A nanobody against muscle-like parvalbumin

A glutamate one place from the C terminus stood out at this site on muscle-like parvalbumin from Elgaria multicarinata webbii: in the starting model it met a nanobody's CDR2 through a salt bridge, hydrogen bonds and close packing. Every structure and binding outcome described here was computed, and none was measured.

Target sequence: MAMTDLFNAADIKKAVEAFSAPGSFNHQKFFVMVGMKKKTPEELKKIYDFLDRDQSGVLEEEEIISLLRNFSPEGRILTAAETKAMMAAGDKDGDGKIGIEDFLTMMAEL

Starting nanobody: QVQLVESGGGLVQPGGSLRLSCAASGIIIRRRIVGWYRQAPGKQRELVARSTSRGIANYADSVKGRFTISRDNDKSTVYLQMNSLKPEDTAVYYCNIVSRKGYSRDLDFSWGQGTQVTVSS

Numbering runs sequentially along each chain and follows no antibody scheme. Every edit was made in the binder, and each variant was compared with the reference, the best design up to that point.

1. R54D+F109W altered CDR2 and CDR3. R54 had formed a salt bridge with target E109, near target K92, while F109 had rested on target P41, E42 and K45. The predicted interaction lost much of its strength against the reference. No reliable pose emerged. Aspartate may have repelled target E109, but the larger ring could also have been responsible.

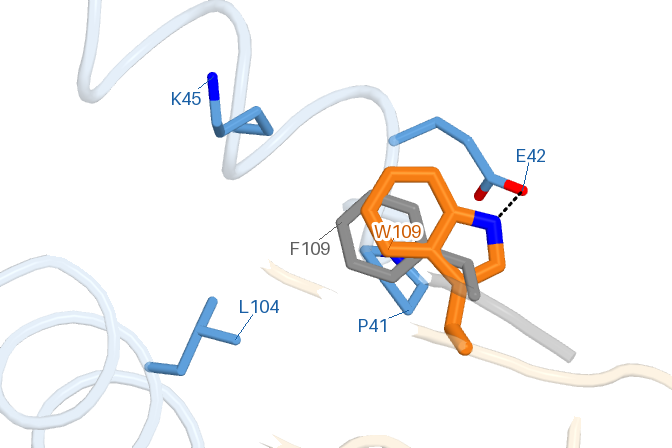
F109W beside target P41, E42, K45 and L104, with the old side chain gray, the new one orange and target residues blue. Each close-up shows one of several predicted models, with close polar atoms joined by dashes; the description keeps to bonds found in a majority of the models.

2. L107H replaced a CDR3 leucine that lay against target I100 and L104. The variant's predicted affinity decreased sharply. The binder could not be placed with confidence; a polar imidazole probably suited this aliphatic patch poorly.

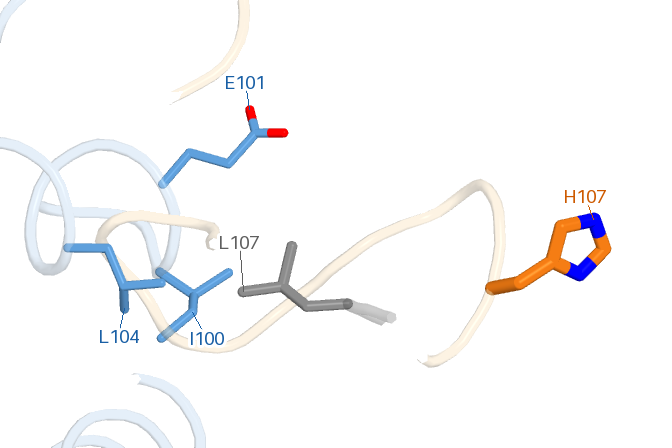
L107H laid onto the earlier pose, with target I100, E101 and L104.

3. R54K+R100H exchanged two arginines, which had formed salt bridges with target E109 and E101, respectively. The change was predicted to hurt binding severely. The pose was uncertain. Lysine retains its charge whereas histidine is mostly neutral, so loss of the E101 pairing was a plausible cause, though not an isolated one.

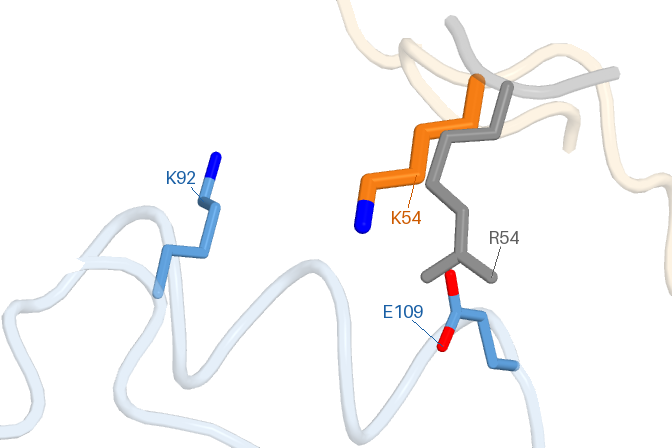
R54K with target K92 and E109.

4. I33L+A57T+Y103S touched each CDR. I33 had contacted target L104, while A57 and Y103 had no consistent partner. Placed in the reference, these edits shifted predicted binding favorably, and all were carried forward. L33 reached target A108 as well as L104, T57 and S103 still lacked steady contacts, and binder N58 let go of target E109. Leucine may have fitted the helix surface better, although the credit could not be divided.

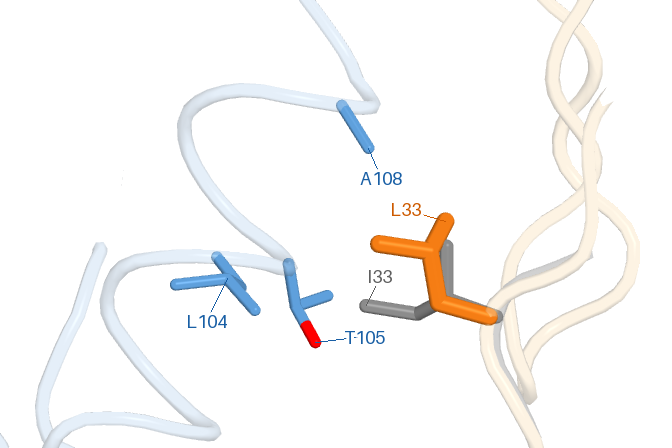
I33L with target L104, T105 and A108.

5. N58K replaced a CDR2 asparagine hydrogen-bonded to target K37 and the backbone of target L110. The modelled interaction kept about the strength of the reference, which was retained. K58 lay along target E109 and L110, while binder Y59 lost its backbone hydrogen bond to target K37. New packing apparently offset the lost polar contacts.

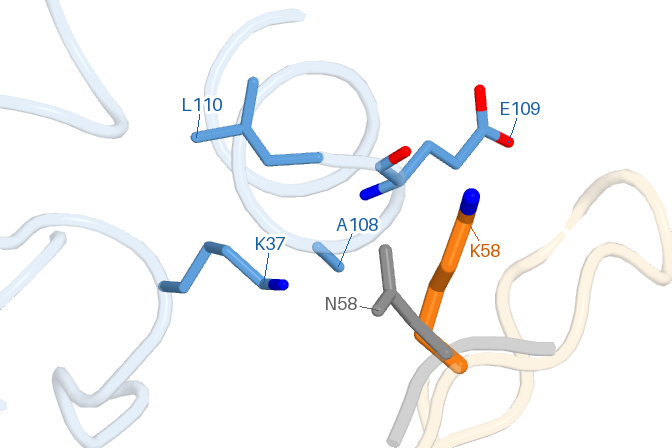
N58K with target K37, A108, E109 and L110.

6. L33I+R50F reverted the leucine over target L104 and A108 and replaced a CDR2 arginine. R50 had hydrogen-bonded to the target backbone at K37 and K39 and touched A108. Computed affinity fell steeply. No dependable complex was obtained. Since isoleucine had served in the starting design, suspicion fell mainly on phenylalanine, whose ring cannot donate those bonds.

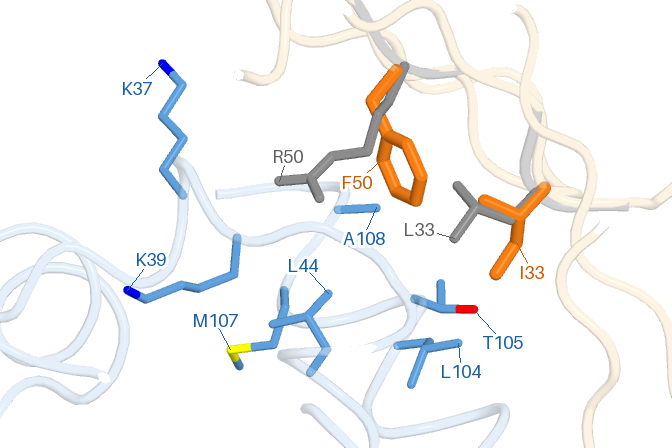
L33I+R50F laid onto the earlier pose, with target residues including K37, K39, L104 and A108.

7. N58Y put an aromatic ring in place of the amide that bonded to target K37 and L110. The change hurt predicted binding badly. The binder found no convincing position. Flexible lysine had been tolerated here, so the ring's rigid bulk was a likelier problem than the missing amide.

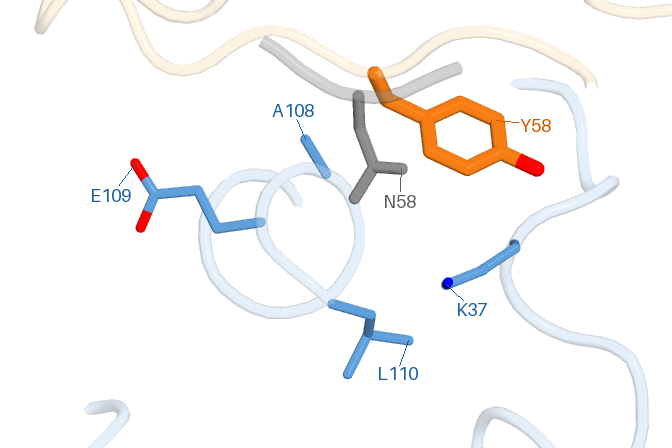
N58Y with target K37, A108, E109 and L110.

8. R54S+I56T shortened two side chains around target E109, which R54 had held by a salt bridge and I56 by packing. In the reference, the pair shifted modelled binding unfavorably. T56 still touched the glutamate, but S54 only grazed it; binder T52 also lost its hold there, and binder L33 left target A108. Removing the charge pair may have loosened the surrounding contacts.

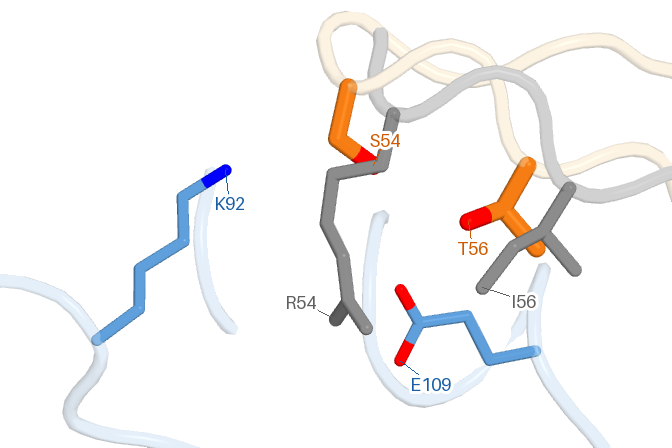
R54S+I56T with target K92 and E109.

9. R50N+N96I replaced the arginine bonded to the target backbone at K37 and K39, along with an asparagine that just brushed target P41. The predicted interaction was far weaker than that of the reference. Its geometry remained unresolved. Asparagine at position 50 was probably too short to reach the backbone, although N96I may have contributed.

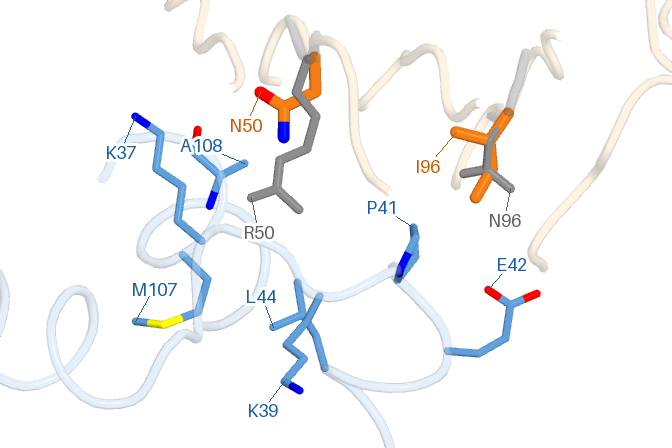
R50N+N96I laid onto the earlier pose, with target residues including K37, K39, P41 and A108.

10. N58Y+R105N+F109L spanned the interface. N58 had bonded to target K37 and L110, R105 had leaned on target G57, and F109 had covered target P41, E42 and K45. Expected affinity decreased greatly. No trustworthy pose was found. N58Y alone had caused a large loss, so little could be inferred about its companions.

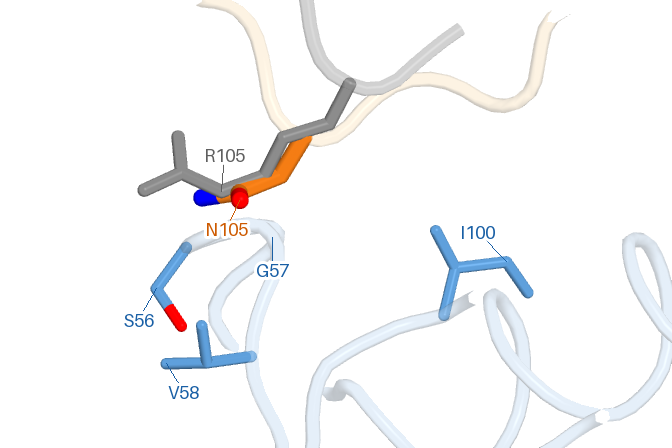
R105N with target S56, G57, V58 and I100.

11. R54N removed the arginine that paired with target E109 and sat near the like charge of target K92. The change was predicted to hurt binding. N54 only skimmed target T105 and E109. Binder T52 again lost target E109 and binder L33 lost target A108, although binder N58 and L107 gained contacts with target A108 and K45, respectively. Arginine's reach and salt bridge seemed to outweigh any repulsion.

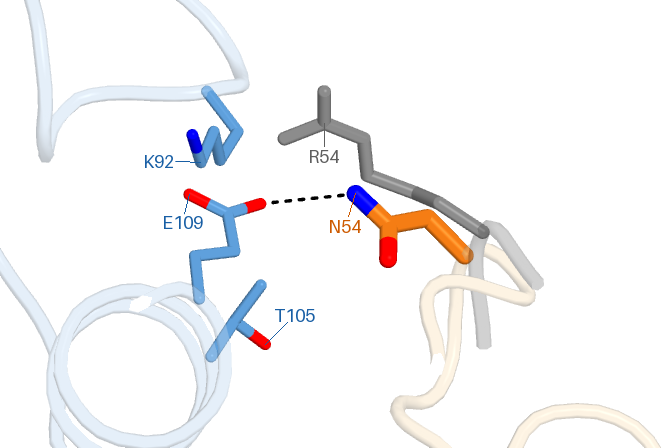
R54N with target K92, T105 and E109.

12. L33V trimmed the CDR1 side chain lying on target L104 and A108. Introduced into the reference, it shifted computed binding very unfavorably. New contacts could not be assigned reliably. Isoleucine, also beta-branched, had been accommodated, which suggested that valine was simply too short.

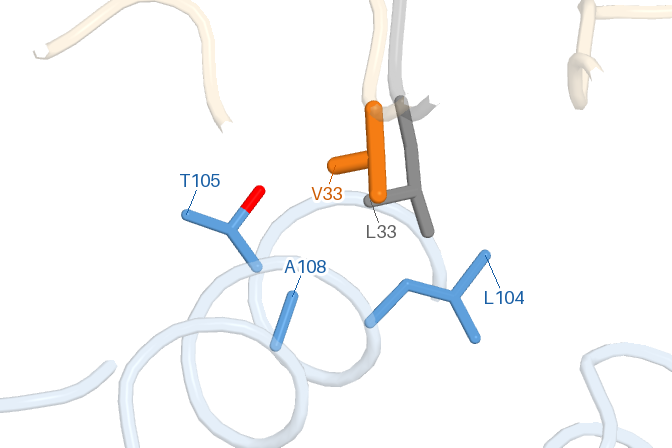
L33V with target L104, T105 and A108.

13. F109Q substituted an amide for the ring over target P41, E42 and K45. The modelled interaction lost a great deal of strength against the reference. No clear binding mode remained. The proline and the aliphatic stems of its charged neighbors probably needed a broad nonpolar partner.

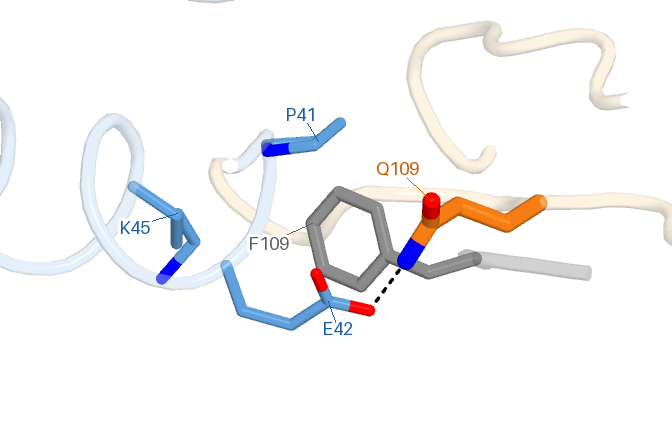
F109Q with target P41, E42 and K45.

14. R50T+L107K+F109I changed the arginine bonded to target K37 and K39, the leucine on target I100 and L104, and the ring on target P41, E42 and K45. Predicted affinity dropped markedly. The complex could not be modelled confidently. Lost hydrogen bonds, a charge on a hydrophobic patch and reduced packing could each have contributed.

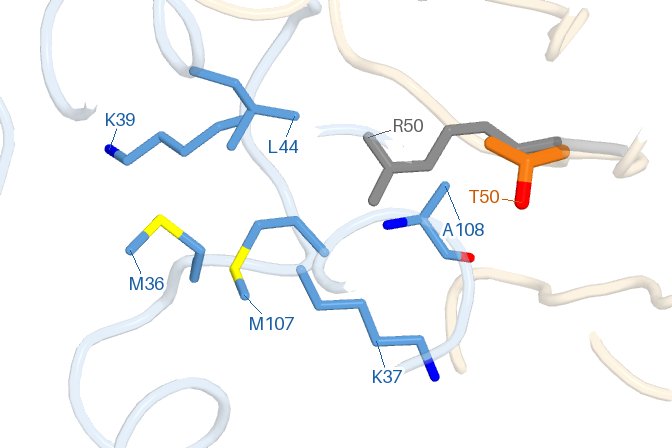
R50T laid onto the earlier pose, with target residues including K37, K39 and A108.

15. T52S removed a methyl group from a CDR2 residue that touched target A108 and E109 and hydrogen-bonded to the latter. The change helped predicted binding and was carried forward. S52 preserved the glutamate contacts, and binder S53 gained a hydrogen bond to target T105. However, binder L33 lost target A108, and target K37 lost its backbone bond with binder Y59 and its salt bridge with binder D61. The loop may have settled differently, but these mixed changes did not clearly explain the gain.

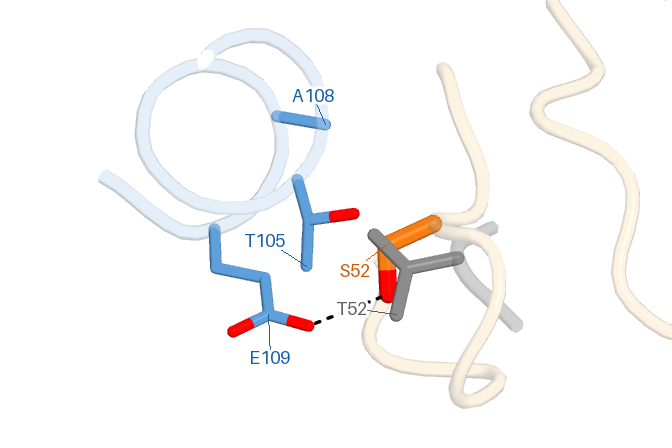
T52S with target T105, A108 and E109.

16. S53P+N58V replaced two polar CDR2 residues. S53 had bonded to target T105, while N58 had touched target K37 and bonded to the target backbone at A108 and L110. Placed in the reference, the pair shifted predicted binding favorably and was kept. P53 rested against target T105, and V58 against target K37, E109 and L110. Binder L33 regained target A108, while target K37 gained contact with binder L47 and recovered its bond with binder Y59. Proline may have stiffened the loop while valine fitted compactly, but neither edit was tested alone.

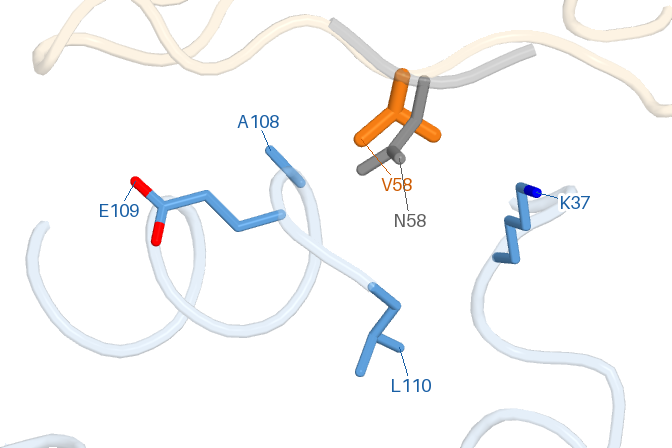
N58V with target K37, A108, E109 and L110.

The best design overall thus carried I33L+T52S+S53P+A57T+N58V+Y103S. It was predicted to bind far better than the starting nanobody, with moderate confidence in the modelled interface.

Final nanobody: QVQLVESGGGLVQPGGSLRLSCAASGIIIRRRLVGWYRQAPGKQRELVARSSPRGITVYADSVKGRFTISRDNDKSTVYLQMNSLKPEDTAVYYCNIVSRKGSSRDLDFSWGQGTQVTVSS

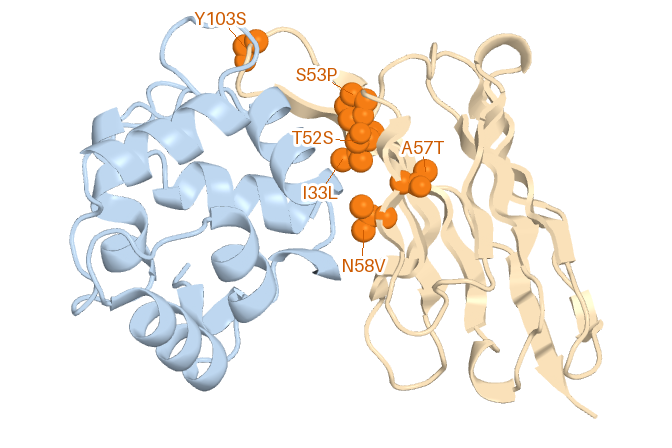
The final complex, with the target pale blue, the binder pale orange and side chains that differ from the start as orange spheres.

The predictions favored a binder with well-sized nonpolar side chains against the target's helices: leucine at 33 over target L104 and A108, leucine at 107 over target I100 and L104, and phenylalanine at 109 over target P41, E42 and K45. They also favored arginine at 54 for target E109 and, on the weaker evidence of combined edits, arginines at 50 for the target backbone at K37 and K39 and at 100 for target E101. Elsewhere in CDR2 they preferred compact residues, namely serine at 52 and, as a pair, proline at 53 with valine at 58. They argued against polar replacements at binder positions 107 and 109, a shorter side chain at 33, tyrosine at 58, and short neutral residues in place of the arginines at 50 and 54.